Student: The target is the terminase small subunit from Mycobacteriaceae, or possibly one domain of it.

Its sequence is: MSTTQRGRPPTTETRIRRQYQDLLEEIGGGRIDYSPDELDMIETAVRLGQRIELLGKALAAESGKEKPDPAVLVRVSAEMRASEKEAAMTAGRVRRGLEKTMAVADKPLTAVRVAGHNGGRR

The starting minibinder is: NNAFGYPSPEQQKAAAILEEMALKGGGLSKEALEMLKNFRVDYASEINPEKRAELEALFDDYLKTGSMESLRKFFKLRREIFEAAAQ

Modelled complex:
């Protein structure tokens, strides 16, 4: 399977934003857009993904040393897992928000949808 | 990434290093041991909360007495929790 990136893999930010765009299309079918609160959660998810990537590199680097510092190993691993947990919870909150929006969209819409911007598109 | 219950390859390698250091009995400071306890108990307890007290007791016995049997039991119980969650 190869919609391949010959020169450069996507950044973590790009990958995560694509995941959330795919989620919006999966649940919303092109009919809805993210609320302002959901956009804020996506920004948080991007930062968490970048943090996870950085911590993973730091953990790999420390583990590769001749004499790794156990305090670094423990702290970095714990921070990495906490960020992973938070990212998973954020994704769940966004998904539930989209599902609630779609439940309303199958009935007359309310003002709870996105306030006054891109008209229900990306 | 993995579900909560399964560490990344980087975390698995770090855990193996920490376990070896702990089992040698002289490679970790008291501060590092307390951090290892908190990290390893908290993570496993998120997967299986019923086992928190047993994990704490095993690690605390190791900390108080130097019992390598208690430390080995701690890591064995922890491994069993992860293996059960991976199914």
């Amino acid at each position: 399977m190869s919609t391949t990136q010959r020169g450069r893999p996507p950044t973590t930010e790009t990958r995560i934003r694509r995941q959330y765009q795919d989620l919006l299309e999966e649940i919303g079918g092109g009919r809805i857009d993210y609320s302002p609160d959901e956009l804020d959660m996506i920004e948080t998810a991007v930062r968490l993904g970048q943090r996870i990537e950085l911590l993973g590199k730091a953990l790999a680097a420390e583990s590769g040393k001749e004499k790794p510092d156990p305090a670094v190993l423990v702290r970095v691993s714990a921070e990495m897992r906490a960020s992973e947990k938070e990212a998973a919870m954020t994704a769940g909150r966004v998904r539930r928000g989209l599902e609630k929006t779609m439940a309303v969209a199958d009935k007359p819409l309310t003002a709870v949808r996105v306030a006054g911007h891109n008209g229900g598109r990306r | 990434n993995n579900a909560f219950g399964y560490p990344s390859p980087e975390q698995q390698k770090a855990a193996a290093i920490l376990e070896e250091m702990a089992l040698k009995g002289g490679g970790l400071s008291k501060e590092a041991l307390e951090m290892l306890k908190n990290f390893r108990v908290d993570y496993a307890s998120e997967i299986n909360p019923e086992k928190r007290a047993e994990l704490e007791a095993l690690f605390d016995d190791y900390l108080k007495t130097g019992s390598m049997e208690s430390l080995r039991k701690f890591f064995k119980l922890r491994r069993e929790i992860f293996e059960a969650a991976a199914q």

Where do they meet?

Tutor: On a mostly helical target surface running from G56 to A91, which the binder covers with two helices and nearby loops. Every structure and outcome in this ranked series is computed rather than measured. Each round mutates the parent, the best design so far.

Student: Would ordering S to P at position 8 give me a better binder?

Tutor: No, a worse one is predicted. In a binder loop, S8 only grazes target M80, while proline rests against M80 and E84. However, binder A14 loses target L73 and binder F39 loses target S77, so the stiffer loop may shift the helices.

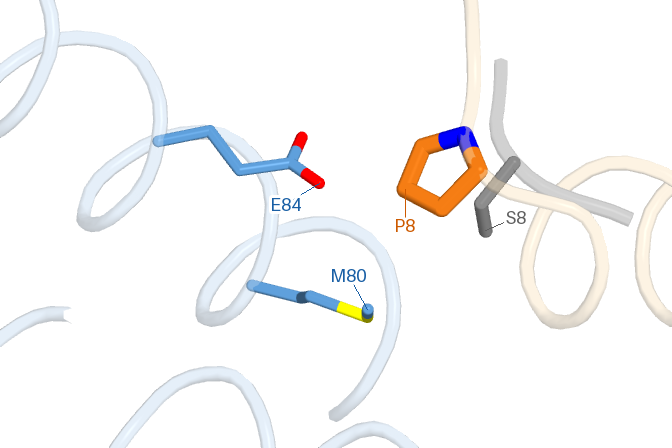
S to P at position 8 beside target M80 and E84, with the old side chain gray, the new one orange and target residues blue. The close-ups each come from a single predicted structure, whose polar contacts are dashed; the description keeps to bonds found in a majority of the models.

Student: Would Y to F at position 6 strengthen the grip?

Tutor: No, predicted binding stays roughly where it was. This loop tyrosine brushes target R81, and phenylalanine makes no lasting contact, suggesting that the hydroxyl contributes little.

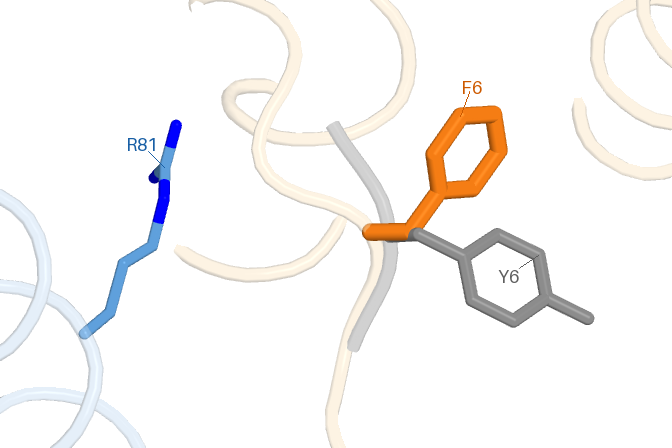
Y to F at position 6, with target R81.

Student: What consequence does A to L at position 32 have for binding?

Tutor: Predicted binding becomes far stronger. Alanine, in the binder's second helix, hardly reaches target P70, whereas leucine lies against A71 and V74, plausibly covering a hydrophobic patch. Salt bridges also appear from binder E31 to target R75 and from binder D42 to target R81 and K85, though binder A14 loses target L73. This becomes the parent.

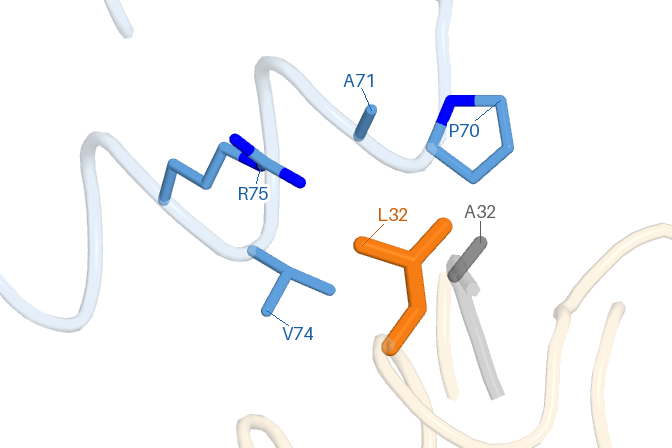
A to L at position 32, with target P70, A71, V74 and R75.

Student: Do F to W at position 39 and Y to D at position 43 together weaken binding?

Tutor: Yes, they are predicted to. Both sit in the second helix. Tryptophan keeps phenylalanine's contacts with target S77 and A78 but loses V74. Aspartate trades tyrosine's packing on target R81 and hydrogen bond to E84 for a salt bridge with R81, while binder D42 loses its own bridge there. Neither mutation can be blamed individually.

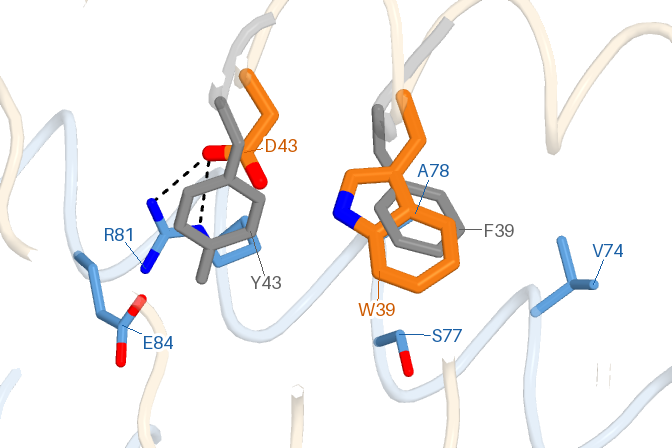
F to W at position 39 and Y to D at position 43, with target V74, S77, A78, R81 and E84.

Student: Does M to W at position 35 compromise binding relative to the parent?

Tutor: Yes, it compromises predicted binding. Methionine in the second helix lies against target V74 and R75; tryptophan meets V74 and A78. The bulky ring may displace its neighbors, since binder L28, E31 and L32 lose contacts with target P70, R75 and A71, respectively.

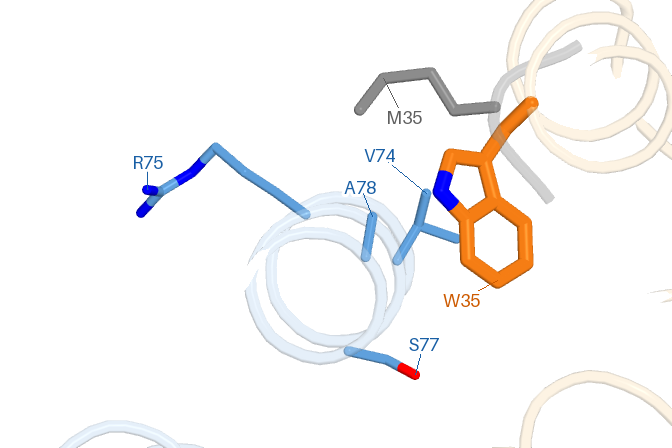
M to W at position 35, with target V74, R75, S77 and A78.

Student: If the parent acquires L to Y at position 36, which direction would binding move?

Tutor: Steeply downward, the prediction says. This second-helix leucine only skims target V74, and tyrosine finds no stable contact. Despite gains elsewhere, binder Q11 loses its hydrogen bond to the backbone of target S77, and binder L28 and E31 let go of target P70 and R75. Perhaps the ring disturbs how the binder's helices fit together.

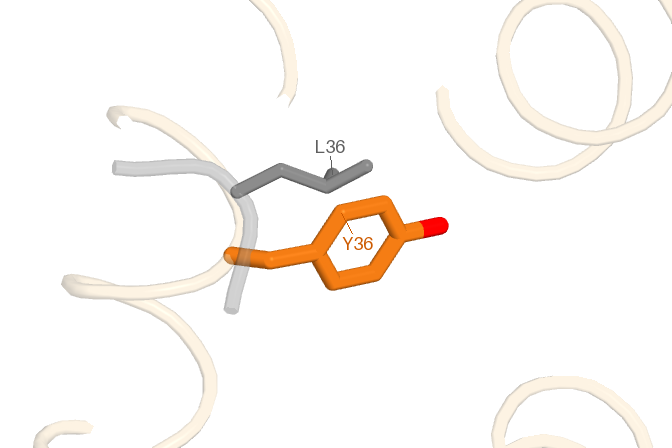
L to Y at position 36, with the old binder laid onto the new pose.

Student: Would I get a better binder by ordering Y to Q at position 43?

Tutor: No, a far worse one is expected. Tyrosine lies along target R81 and hydrogen-bonds to E84, while glutamine scarcely reaches R81. Binder Q11 also trades target L59 and the S77 backbone for E84. An aromatic face probably supports the arginine better than a flexible amide does.

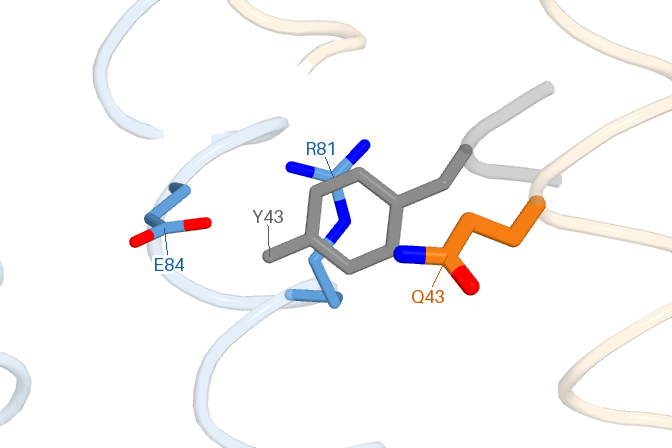
Y to Q at position 43, with target R81 and E84.

Student: Would L to V at position 28 tighten the binder's hold?

Tutor: No, it greatly weakens the modelled grip. Leucine reaches from a binder loop to target P70, and valine loses that contact, apparently being too short. Binder F39 also loses target V74, and binder D42 its salt bridge with target R81.

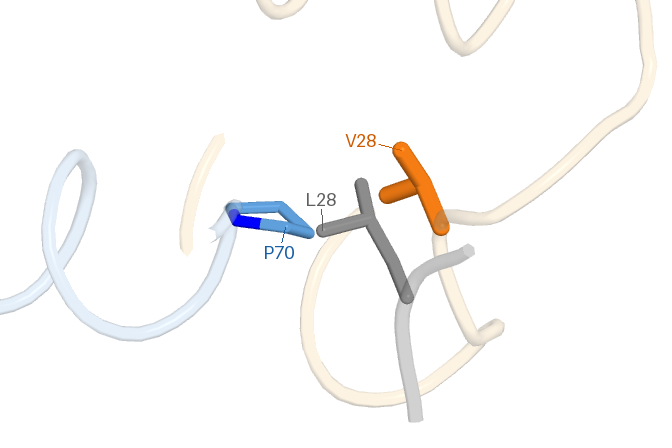
L to V at position 28, with target P70.

Student: What does F to V at position 39 do to binding?

Tutor: Binding is predicted to become stronger. Phenylalanine covers target V74, S77 and A78, and valine touches only A78. But binder Q11 and R40 gain hydrogen bonds to target S77, so removing the ring may let polar groups approach the serine. This is the new parent, carrying L32 and V39.

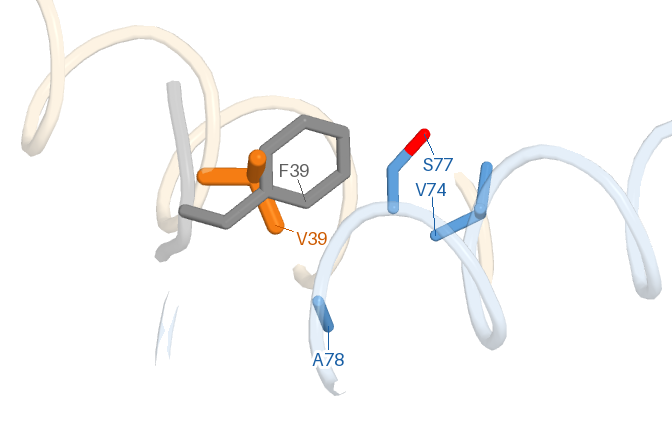
F to V at position 39, with target V74, S77 and A78.

Student: Does A to L at position 15 weaken binding?

Tutor: No, computed binding looks unaffected. Alanine in the first helix has no persistent target contact, and leucine just brushes target S77. Binder D42 gains packing against target R81, while binder R40 loses its hydrogen bond to target S77; these may offset each other. The parent stays.

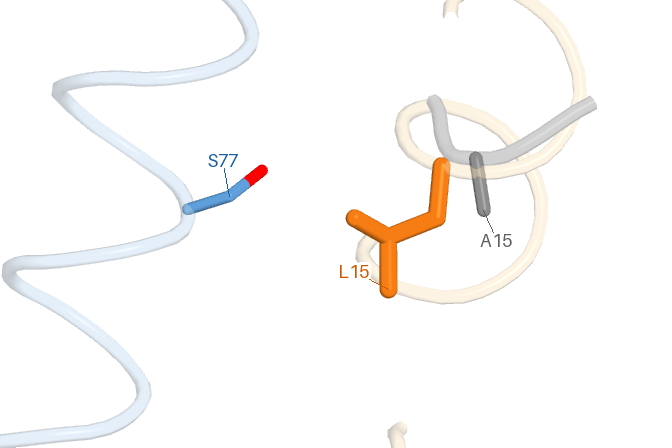
A to L at position 15, with target S77.

Student: Compared with the parent, does L to I at position 36 compromise binding?

Tutor: No, it is predicted to match the parent. Isoleucine settles against target V74, which leucine only skims. An aliphatic side chain of this size seems tolerated where tyrosine is not, but the parent keeps L36.

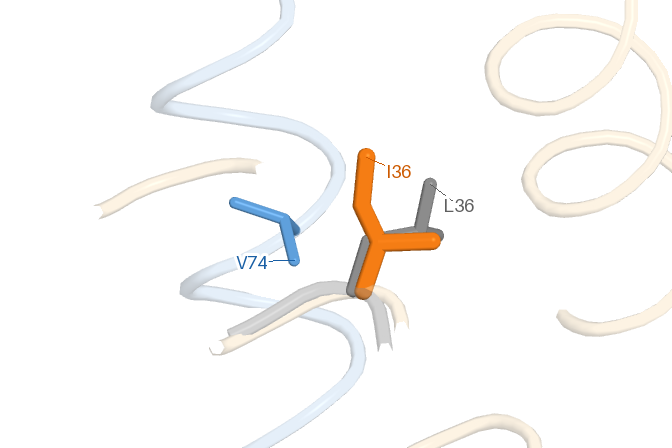
L to I at position 36, with target V74.

Student: Suppose the parent acquires F to L at position 4 and K to V at position 13. Which way would binding move?

Tutor: Far downward, by the prediction. In the parent, loop residue F4 touches target A88, and first-helix K13 touches target S63. The variant cannot be placed reliably on the target, so its contacts explain nothing, and either mutation or both could be responsible.

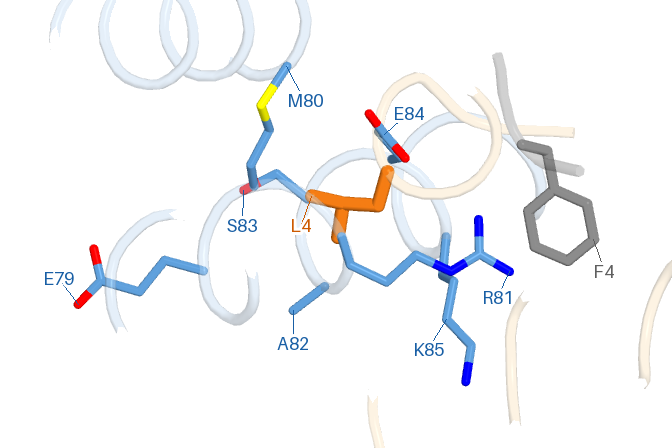
F to L at position 4, with the variant laid onto the parent's pose beside target E79 through K85.

Student: Would ordering E to L at position 10 with M to L at position 21 give me a better binder?

Tutor: No, the prediction is a much worse binder. In the first helix, position 10 moves from target G56 and L59 to A60, while position 21 stays on target P70. Binder R40 loses its bond to target S77, and binder D42 its packing on target K85. The pose may shift, but the mutations' effects cannot be separated.

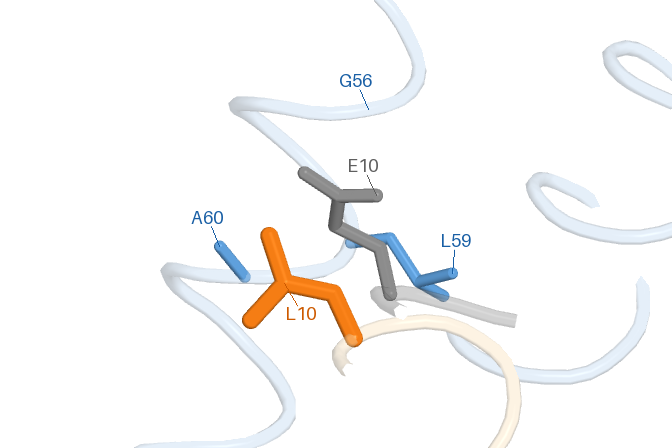
E to L at position 10, with target G56, L59 and A60.

Student: Would A to L at position 15 with R to M at position 40 strengthen the grip?

Tutor: Yes, the pair strengthens predicted binding. Leucine again grazes target S77, which alanine misses, while methionine in the second helix gives up arginine's hydrogen bond to that serine and has no steady partner. These contacts don't explain the gain. Since L15 alone makes no clear difference, M40 probably matters, by itself or together with L15. Both enter the parent.

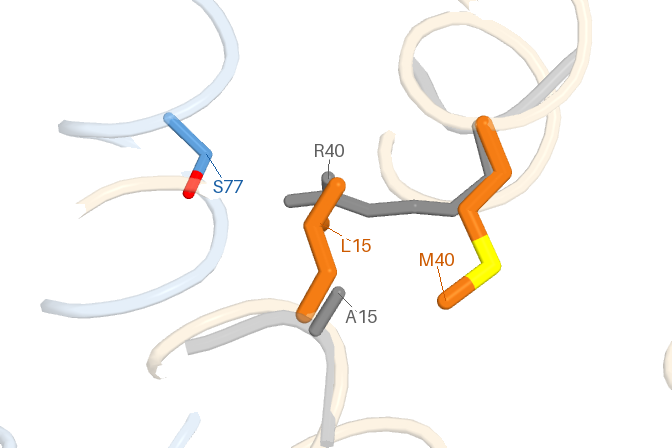
R to M at position 40 and A to L at position 15, with target S77.

Student: What consequence does A to Y at position 14 have?

Tutor: Modelled binding becomes far weaker. This first-helix alanine sits against target L59; tyrosine adds A60, S63 and a hydrogen bond to the A60 backbone. Yet binder F4 loses its backbone hydrogen bond to target R81, and binder E10 and Q11 lose target G56 and L59. The ring may wedge the surfaces apart.

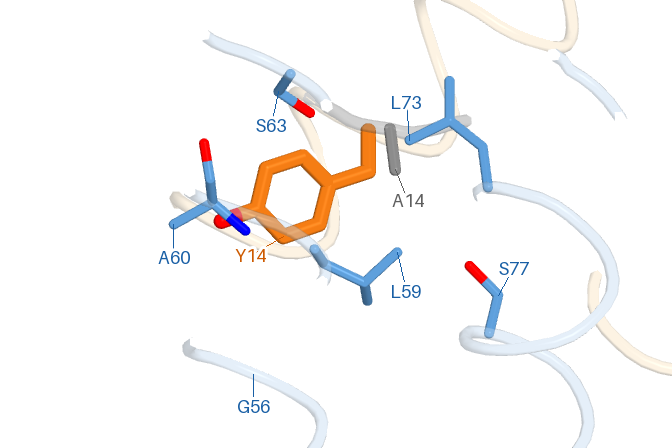
A to Y at position 14, with target residues including G56, L59, A60 and S63.

Student: Does L to Q at position 18 weaken binding?

Tutor: No, predicted binding looks unaffected. Leucine in the first helix contacts target P70, L73 and V74. Glutamine loses P70 but keeps the others and hydrogen-bonds to target S77 and the L73 backbone, which may pay for burying its amide. The parent retains L18.

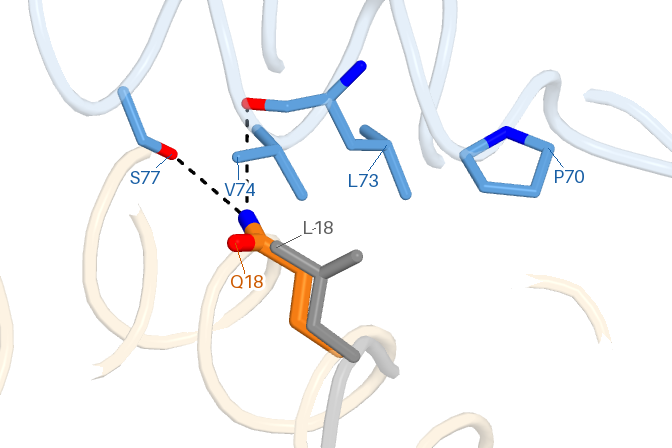
L to Q at position 18, with target P70, L73, V74 and S77.

Student: Do L to K at position 18 and E to Y at position 31 compromise binding?

Tutor: Yes, severely, according to the prediction. The parent's L18 sits among target P70, L73 and V74, while its second-helix E31 only brushes target R75. No trustworthy pose emerges for the variant. Burying lysine's charge is a plausible cause, but neither mutation is isolated.

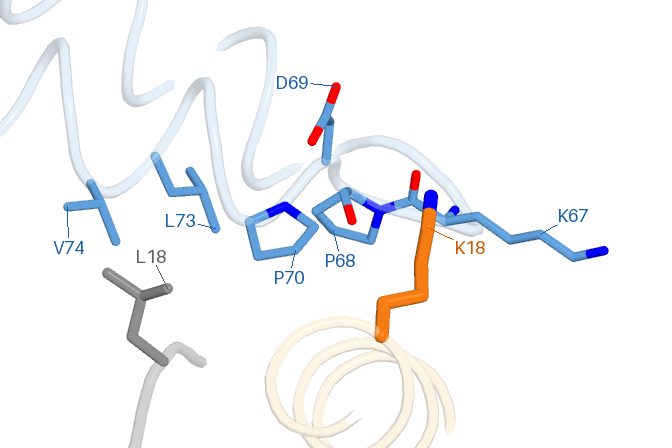
L to K at position 18, with the variant laid onto the parent's pose near target P68, P70, L73 and V74.

Student: Which design ranks best overall?

Tutor: The one combining A to L at position 32, F to V at position 39, A to L at position 15 and R to M at position 40. It is predicted to bind far better than the start, with a confidently modelled interface.

Its sequence is: NNAFGYPSPEQQKALAILEEMALKGGGLSKELLEMLKNVMVDYASEINPEKRAELEALFDDYLKTGSMESLRKFFKLRREIFEAAAQ

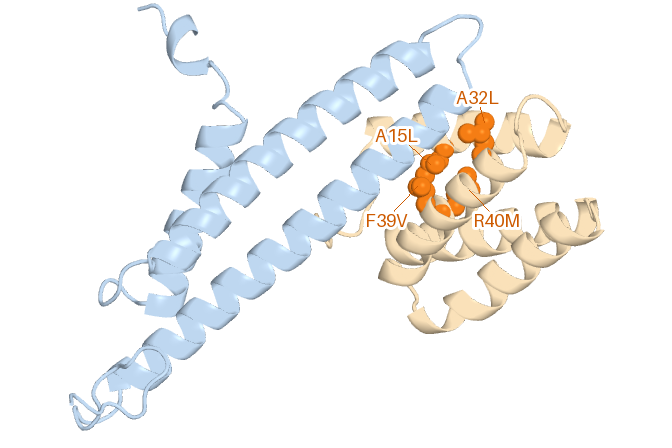
The whole final complex, with the target pale blue, the binder pale orange and side chains that differ from the start as orange spheres.

Student: So what does this target want from a binder?

Tutor: The predictions favor hydrophobic cover over target P70, A71, L73 and V74, supplied by binder L18, M21, L28, L32 and M35. Leucine's reach seems important at 28 and 32, while 18 also accepts glutamine. Near target S77 and A78, they favor a compact valine at binder position 39, with binder Q11 hydrogen-bonding to the serine and the L15 and M40 pair alongside. The target's charged R81, E84 and K85 are met by the binder's aromatic Y43 and acidic D42 and E46, while binder F4 lies across target A87, A88 and A91.

The predictions argue against proline at binder position 8, large rings at 14, 35 and 36, a shorter side chain at 28, and giving up tyrosine at 43.